# Nanobody mutations at the SdhE interface

The target is the FAD assembly factor SdhE.

Target sequence: MTEPAETRLKRLRMRSMRRGIKEMDILLMRFSEARLATLTPAELDLYEVLLEENDQDLYQWVTGQTDPPEHLAPLIAQVRAVSTG

Starting nanobody, numbered sequentially along the chain: QVQLVESGGGLVQPGGSLRLSCAASGSTFSINNMGWYRQAPGKQRELVAHIILLVILDYADSVKGRFTISRDNAKNTVYLQMNSLKPEDTAVYYCNERTLGPPRYDPGKYEFYDSWGQGTQVTVSS

Structure prediction before any mutation:
Amino acid sequence: MTEPAETRLKRLRMRSMRRGIKEMDILLMRFSEARLATLTPAELDLYEVLLEENDQDLYQWVTGQTDPPEHLAPLIAQVRAVSTG
Amino acid sequence: QVQLVESGGGLVQPGGSLRLSCAASGSTFSINNMGWYRQAPGKQRELVAHIILLVILDYADSVKGRFTISRDNAKNTVYLQMNSLKPEDTAVYYCNERTLGPPRYDPGKYEFYDSWGQGTQVTVSS
């Protein structure tokens, strides 16, 4: 099913806000508000992959406690950058 | 092992201001989720302000608009700017750092671990 671009962004914003850890709610919500509308289609595909990861791993990757998988590392760096300036 | 050292407490008149500092050492990557708590005599320790990276997560309702949490990543230091101080703000203020523990044998079971400083006394009195 081909999803319209605005519908896709709305869905991804909602998934960003519905996490299991308050820190991840806030960090992904900020990323989605700041960058989601400017991501390329390839980056949006990768963001969908990122959203499938568990919150504990995402937390550790974004805060730098552990290294993300190589394929997610560029996007995790962007998520972190929105919240570190 | 992170070490947290608070400073900036003291005696101040109502309406005055103080700036607390919390210097963190021992790890550069685990010092991203930090906060200030306070404990008045006979009361439970309560959250005052909480920050992750440079993003403010929360303020206690009683300090909203008067206190500001911030951090300087280059110095591994978190600040609490306290304005319009009231006698009710009298307490020991503790710096806190939270880490999420590594995945356990059951990866769905993570725990937050808290580290605390020794505390700094803030007294608001005429």
């Amino acid at each position: 099913m081909t999803e319209p671009a605005e519908t896709r962004l709305k869905r991804l914003r909602m998934r960003s806000m519905r996490r299991g850890i308050k820190e991840m709610d806030i960090l992904l919500m900020r990323f989605s508000e700041a960058r989601l509308a400017t991501l390329t289609p390839a980056e949006l595909d990768l963001y969908e992959v990122l959203l499938e990861e568990n919150d504990q791993d995402l937390y550790q990757w974004v805060t730098g406690q552990t290294d993300p998988p190589e394929h997610l590392a560029p996007l995790i760096a962007q998520v972190r950058a929105v919240s570190t300036g | 092992q992170v070490q947290l050292v608070e400073s900036g407490g003291g005696l101040v008149q109502p309406g005055g201001s103080l700036r607390l500092s919390c210097a963190a050492s021992g790890s550069t990557f685990s010092i991203n989720n930090m906060g200030w708590y306070r404990q008045a005599p006979g009361k439970q320790r309560e959250l005052v302000a909480h920050i992750i990276l440079l993003v403010i997560l929360d303020y206690a309702d009683s300090v909203k608009g008067r206190f500001t949490i911030s951090r300087d990543n280059a110095k591994n230091t978190v600040y609490l700017q306290m304005n319009s101080l009231k006698p009710e703000d009298t307490a020991v203020y503790y710096c806190n750092e939270r880490t999420l523990g590594p995945p356990r044998y059951d990866p769905g079971k993570y725990e937050f671990y808290d580290s605390w400083g020794q505390g700094t006394q803030v007294t608001v009195s005429s």

All structures and binding effects described here are computed, not measured.

## The CDR1 and CDR3 loops

Would dropping the nanobody mutant N33->I, L100->I mean missing a better predicted binder?

Result: No, predicted binding falls sharply. The starting design remains the reference, the best design so far, on which each mutant is built. Binder N33 hydrogen bonds to target E23 and Y59, while binder L100 rests against target Q56 and Y59. The mutant cannot be placed reliably on the target. An isoleucine side chain cannot form asparagine's hydrogen bonds, a plausible cost, but either mutation could be responsible.

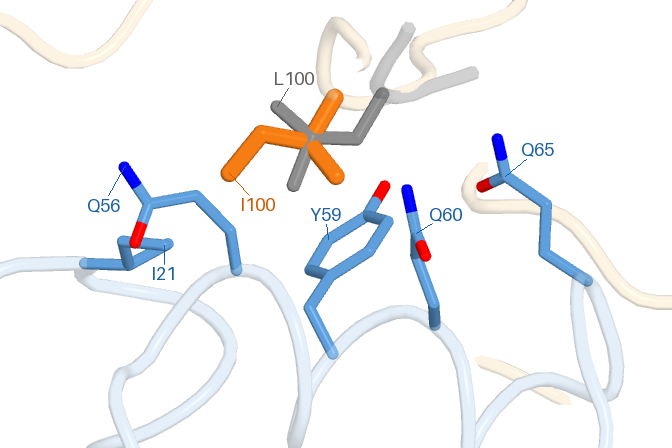
Binder L100->I near target Q56, Y59 and Q60, with the old side chain gray, the new one orange and target residues blue. Only one of the repeated predictions is pictured each time, with dashes for its possible hydrogen bonds; a bond that most other predictions lack is treated as absent in the text.

Does F29->S with T99->S compromise predicted binding relative to the reference?

Result: No, it is a predicted improvement, and both mutations carry forward. Binder position 29 shifts from grazing target Q65 to grazing T63 and G64, and binder position 99 brushes target Y59 as well as Q65. The unchanged binder S30 now packs against target Q65, so the smaller side chains may help by letting the loops settle.

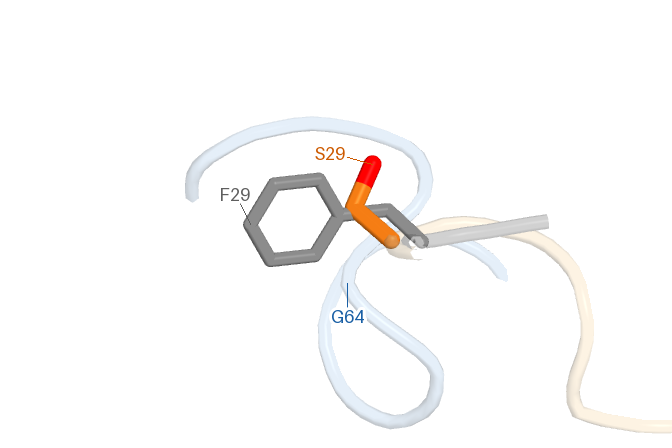
Binder F29->S beside target G64.

How would you characterise the predicted outcome of L57->Y with L100->F?

Result: Predicted binding is severely impaired, and the reference stands. Binder L57 lies against target E23 and I26, and binder L100 against target Q56 and Y59. Both sites receive larger aromatic rings, but without a dependable model of the complex, neither ring can be singled out.

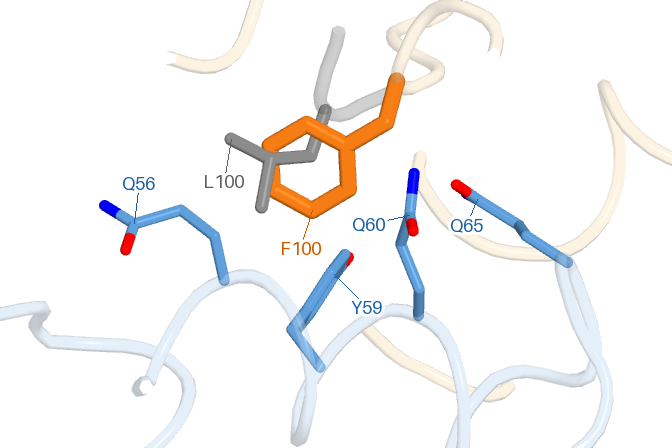
Binder L100->F with target Q56, Y59, Q60 and Q65.

## CDR2 and the patch around target Q56

Does combining I52->L, L57->I and Y110->W improve predicted binding?

Result: No, it makes predicted binding much worse. In the reference, binder I52 and L57 together cover target E23, I26 and L27. Binder Y110 packs against target I21, D55 and Q56 and hydrogen bonds to that aspartate. The mutant's placement is uncertain. Even conservative swaps alter branching and bulk, which may matter on this surface.

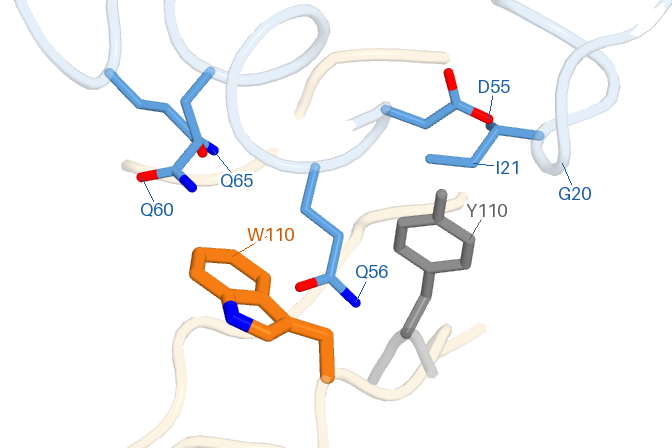
Binder Y110->W near target I21, D55 and Q56.

True or false: S29->G, L54->G and Y110->R together change predicted binding very little?

Result: False; predicted binding deteriorates greatly. Neither glycine holds a steady contact, so binder position 54 loses its backbone hydrogen bond to target S83 and its packing against T84. Binder R110 trades the tyrosine's contacts for a salt bridge to target D57. The nanobody shifts, and hydrogen bonds from its N32 to target T63 and its N33 to target E23 disappear. The new charge pair apparently cannot repay these losses.

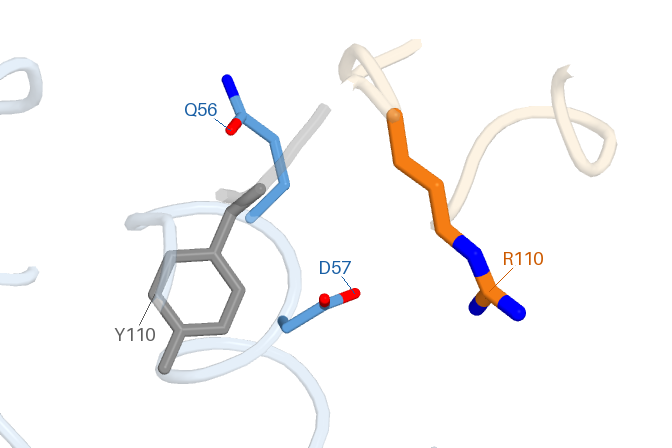
Binder Y110->R near target Q56 and D57, with the old binder laid onto the new pose.

Would discarding L100->D with P103->I mean overlooking a better predicted binder?

Result: No, predicted binding declines. Binder D100 keeps the leucine's contacts with target Q56, Y59 and Q65 and adds packing and a hydrogen bond to Q60. Binder I103 just reaches target Q56, where proline has no steady contact. The contacts do not explain the decline, though partly burying a charge may be costly.

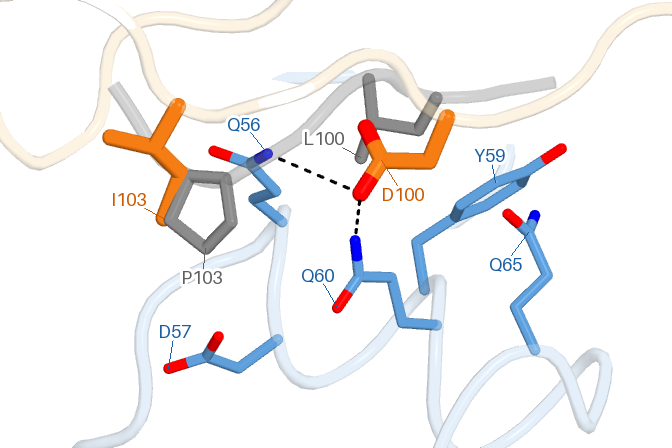
Binder L100->D and P103->I near target Q56, Y59 and Q60.

Does D58->I with Y110->G compromise predicted binding?

Result: Yes, the predicted loss is large. Isoleucine cannot keep the salt bridge between binder D58 and target K22, and glycine removes the ring that meets target I21, D55 and Q56. No convincing bound arrangement emerges, and the effects of the two mutations cannot be separated.

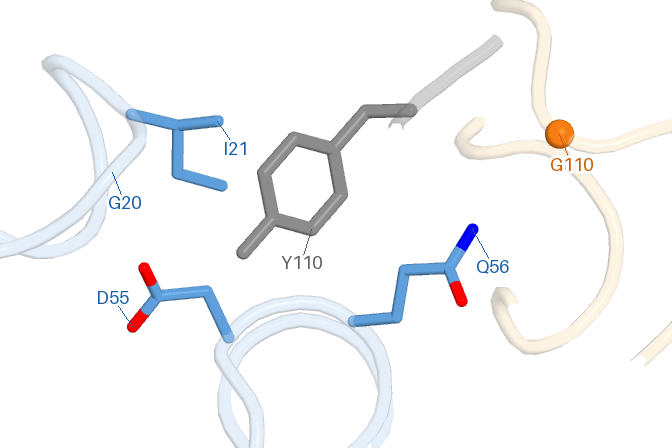
Binder Y110->G near target I21, D55 and Q56, with the mutant laid onto the earlier design's pose.

## The CDR2 face and neighbouring loops

How would you describe predicted binding after L57->I, R104->P and K109->R?

Result: It is heavily impaired in the prediction. Binder I57 still meets target E23 and I26, binder position 104 has no steady contact before or after, and position 109 loses only a glancing touch on target Q56. Elsewhere, binder S29 gains a hydrogen bond to target G64, but binder N33 and R98 lose theirs to target E23 and Y59 respectively, and binder S30 leaves target Q65. The damage may be indirect, perhaps through proline reshaping CDR3.

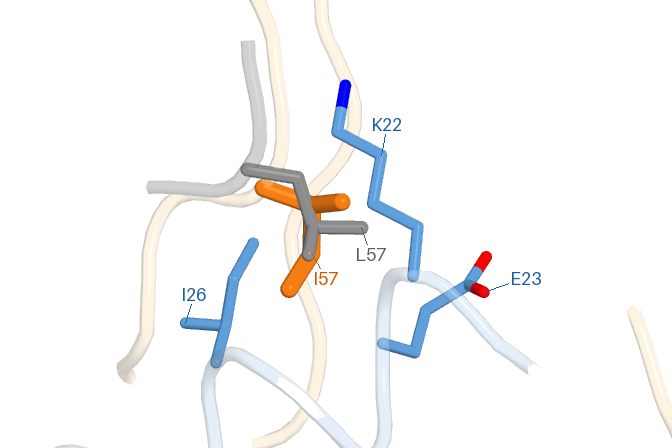
Binder L57->I with target K22, E23 and I26.

Does L53->P with L57->V improve predicted binding?

Result: No, predicted binding is far weaker. Binder L53 normally nestles against target R80, S83 and T84, and binder L57 against target E23 and I26. The mutant has no trustworthy pose. Proline could distort the adjacent backbone bond from binder L54 to target S83, while valine shortens the reach of binder position 57.

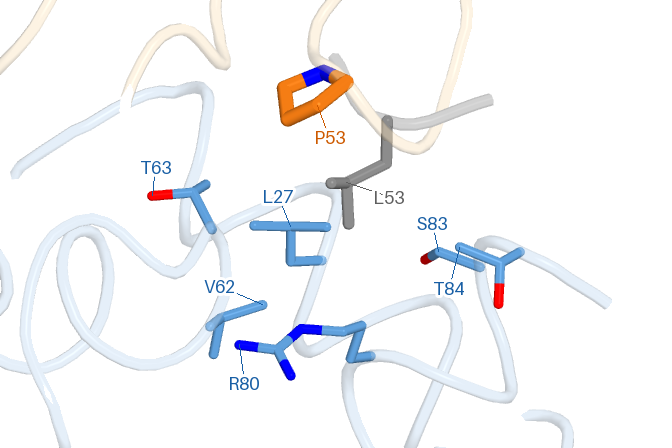
Binder L53->P near target L27, R80, S83 and T84.

True or false: I52->R with P102->I leaves predicted binding nearly unchanged?

Result: False; predicted binding drops steeply. Binder I52 sits against target E23 and L27, whereas binder P102 has no lasting contact. Arginine might seem a partner for the glutamate, but it may be too long and polar for a site shared with leucine. The modelled complex is too uncertain to check this.

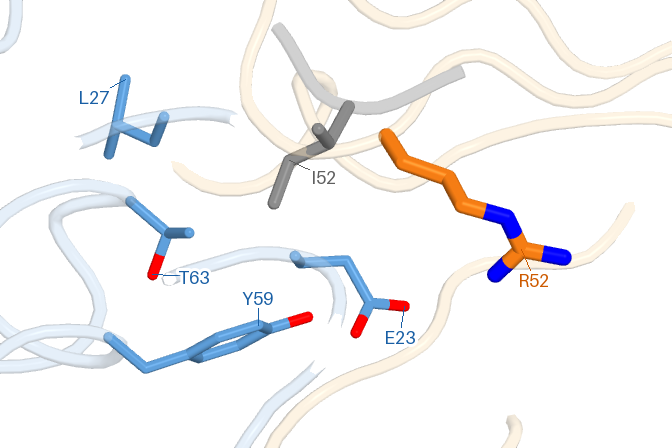
Binder I52->R with target E23, L27, Y59 and T63.

Would leaving out the mutant S29->I, S99->P, Y110->F mean missing a better predicted binder?

Result: No, it is expected to bind much less well. None of the new residues holds a steady contact, although the serines they replace graze the target and the tyrosine packs against it. The pose moves: binder N33 gains packing against target Y59, but binder S30, L100 and F112 lose theirs against target Q65, Q56 and Y59 respectively. Phenylalanine's inability to hydrogen bond to target D55 and proline's constraint on CDR3 are both possible causes.

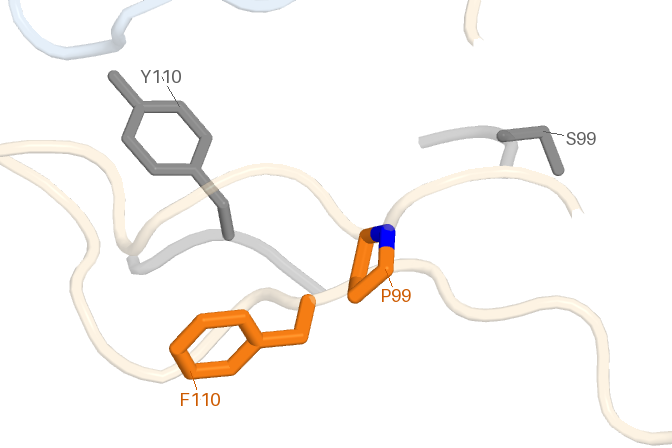
Binder Y110->F and S99->P, with the old binder laid onto the new pose.

Does V55->D with R98->L compromise predicted binding relative to the reference?

Result: Yes, predicted binding suffers badly. Binder V55 packs against target R30 and S83, and binder R98 makes a backbone hydrogen bond with target Y59. Although aspartate could in principle pair with target R30, the mutant finds no well-defined placement. Lost nonpolar packing or removal of the binder's arginine may be responsible.

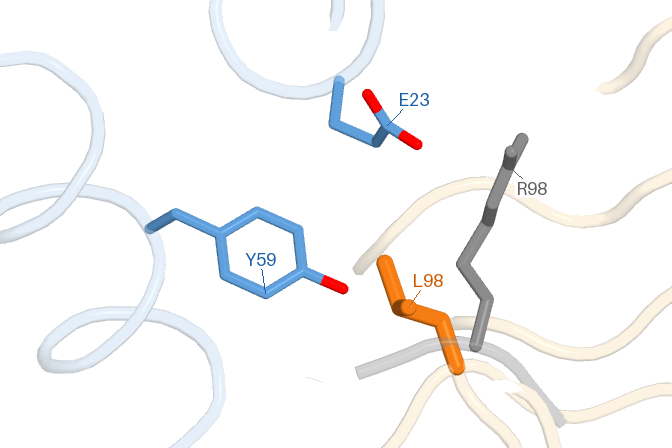
Binder R98->L near target E23 and Y59, with the mutant laid onto the earlier design's pose.

## The edges near target Q65 and S83

How would you characterise the predicted outcome of S30->N with Y110->I?

Result: Predicted binding is essentially unchanged, so the reference stays. Binder N30 exchanges packing against target Q65 for packing against G64 and a hydrogen bond to its backbone. Binder I110 keeps target I21 but gives up D55 and Q56. The tyrosine is therefore replaceable here, although a gain at one site could mask a loss at the other.

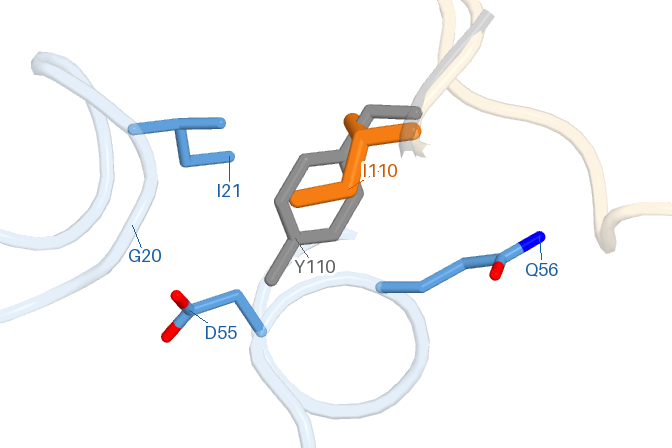
Binder Y110->I with target G20, I21, D55 and Q56.

Do S30->Y, L54->R and D58->S together improve predicted binding?

Result: No, they make predicted binding worse. Binder Y30 still meets target Q65. Binder R54 preserves the packing against target T84 and the bond to S83, which uses only backbone atoms. Binder S58, however, loses the salt bridge to target K22, the likeliest cause, though no mutant isolates it.

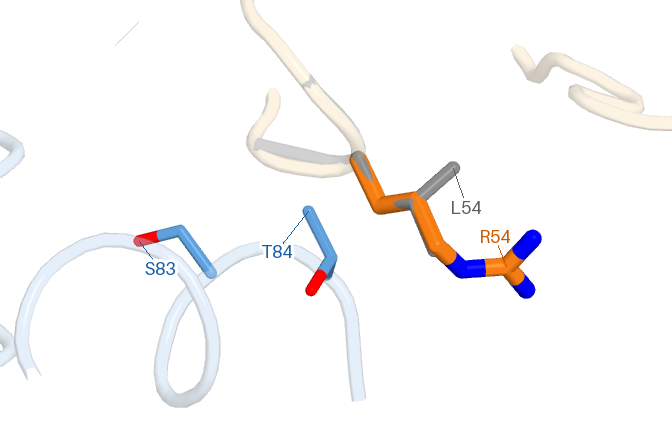
Binder L54->R beside target S83 and T84.

True or false: L53->F, L57->Y and R98->L together have little effect on predicted binding?

Result: False; predicted binding is far poorer. Rings replace the leucines facing target R80, S83 and T84 and target E23 and I26, and the binder arginine next to target Y59 is removed. No reliable complex is obtained. Crowding in CDR2 is conceivable, but R98->L also appears in an earlier large predicted loss.

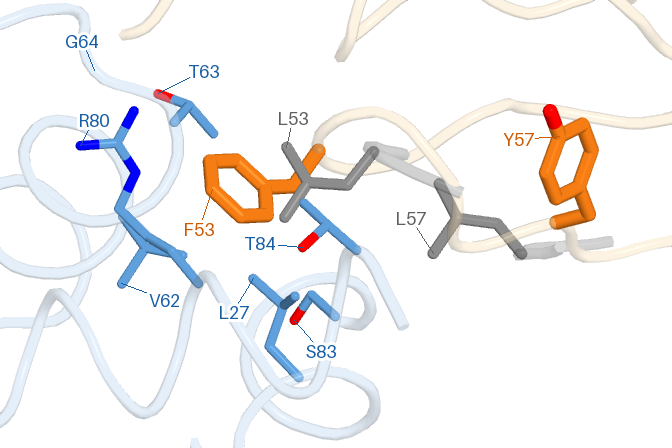
Binder L53->F and L57->Y, shown with target L27, R80, S83 and T84.

Would dropping the mutant S30->A, L100->F, Y105->D mean missing a better predicted binder?

Result: Yes, it is predicted to bind better and becomes the reference. Binder A30 keeps the contact with target Q65, binder F100 retains only target Q56 among the leucine's partners, and binder position 105 still has no steady contact. Binder S99 and G101 gain backbone hydrogen bonds to target Q65 and Q56 respectively, and binder L53 reaches target L27. These gains seem to outweigh lost packing of binder L57, Y110 and F112 against target I26, Q56 and Y59. L100->F fares poorly earlier alongside L57->Y, so its accompanying mutations matter.

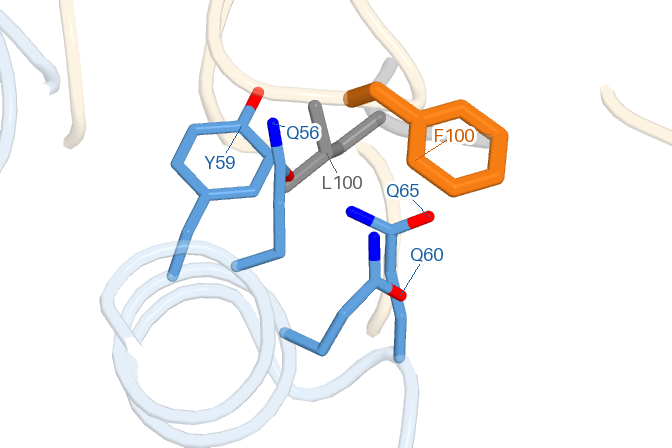
Binder L100->F with target Q56, Y59, Q60 and Q65.

## The target helices under CDR2 and CDR3

Does L53->I with Y110->G compromise predicted binding relative to this reference?

Result: Yes, predicted binding weakens. Binder I53 holds target S83 and T84 but loses L27 and R80, although binder L57 regains target I26. Binder position 110 only skims target Q56 before and after. This points tentatively to binder position 53, where leucine's shape may span the site better than an isomer branched nearer the backbone.

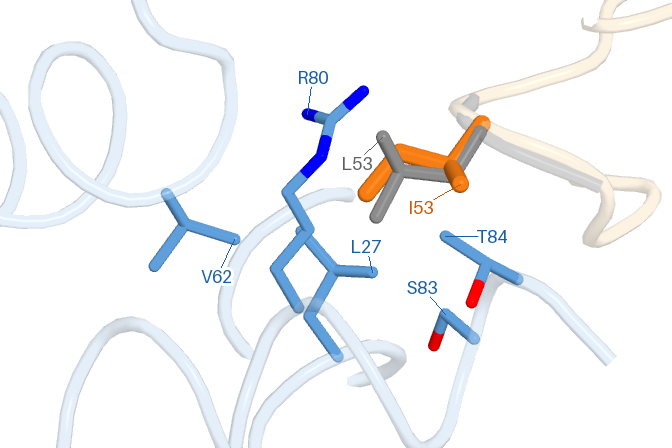
Binder L53->I near target L27, R80, S83 and T84.

How would you describe predicted binding after I56->P with L57->Y?

Result: Predicted binding improves, and this mutant becomes the reference. Binder L57 offers packing against target E23 and a backbone hydrogen bond to K22. Its replacement lies across target K22, E23 and I26 and hydrogen bonds to E23, as suits a broad ring with a polar hydroxyl. Binder D58 also gains packing against target K22. Binder position 56 makes no steady contact either way, but proline may shape the loop for the tyrosine. That would fit the earlier L57->Y losses, although those mutants carry other changes too.

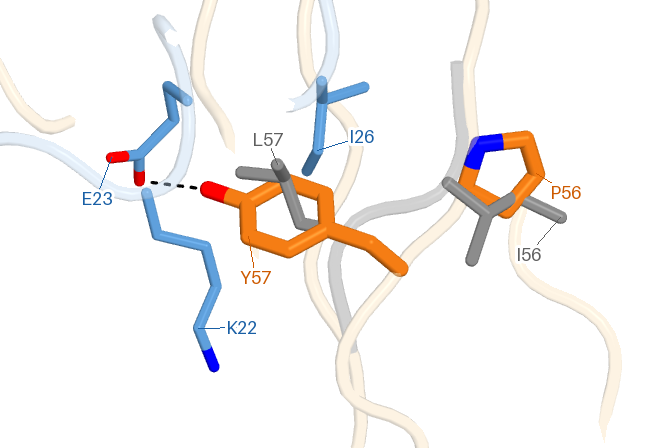
Binder L57->Y and I56->P with target K22, E23 and I26.

Does S99->I with F100->N improve predicted binding?

Result: No, predicted binding is worse, and neither mutation is kept. Binder I99 loses serine's backbone hydrogen bonds to target Q60 and Q65. Binder N100 replaces ring packing against target Q56 with a hydrogen bond and also reaches target Y59 and Q65. The pose shifts, and despite some other new contacts, binder R98, G101 and R104 lose hydrogen bonds to target Y59, Q56 and R19 respectively. The earlier CDR3 arrangement appears to be worth more than the gains.

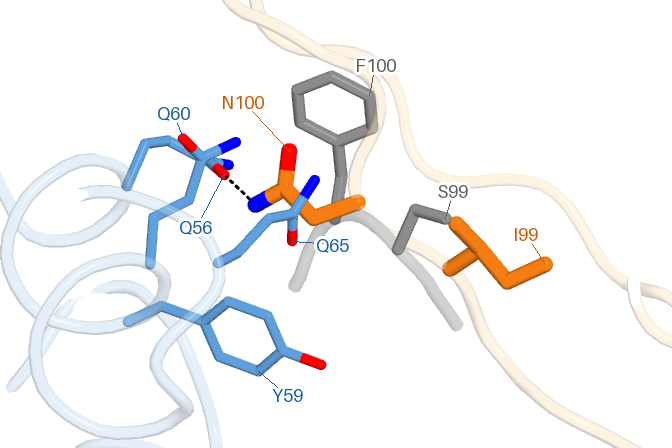
Binder F100->N and S99->I with target Q56, Y59, Q60 and Q65.

## The whole interface

The best design carries F29->S, S30->A, I56->P, L57->Y, T99->S, L100->F and Y105->D, and is predicted to bind far better than the start.

Final sequence: QVQLVESGGGLVQPGGSLRLSCAASGSTSAINNMGWYRQAPGKQRELVAHIILLVPYDYADSVKGRFTISRDNAKNTVYLQMNSLKPEDTAVYYCNERSFGPPRDDPGKYEFYDSWGQGTQVTVSS

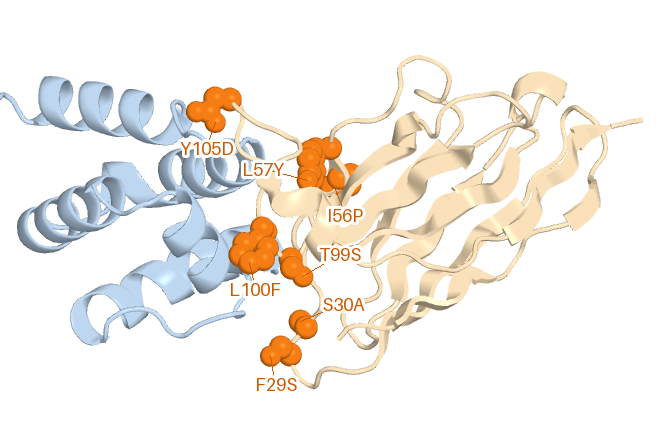
The final complex, with the target pale blue, the binder pale orange and side chains that differ from the start as orange spheres.

In CDR2, the predictions favor nonpolar side chains at binder positions 52, 53 and 55, covering target I26, L27 and the helix around S83, with leucine preferred at 53. Binder position 54 bonds to target S83 through its backbone, a contact seen with leucine or arginine but absent in the glycine mutant. Next to target K22 and E23, they favor binder Y57, accompanied by P56, and an acidic residue at 58.

In CDR1, they favor small residues at binder positions 29 and 30, with N32 hydrogen bonding to target T63 and N33 to target E23 and Y59. In CDR3, they favor small binder S99 and G101 flanking F100, an arrangement that offers backbone bonds and packing to target Q56, Q60 and Q65. Binder R98 and R104 supply positive charges for target E23 and D25 in the final model.

The predictions disfavor mutants that remove these polar partners, put charge at binder positions 52, 55 or 100, place proline at 53, 99 or 104, or use isoleucine or valine at 57. Because every mutant combines mutations, these preferences are best supported as combinations, and less certain for any one position.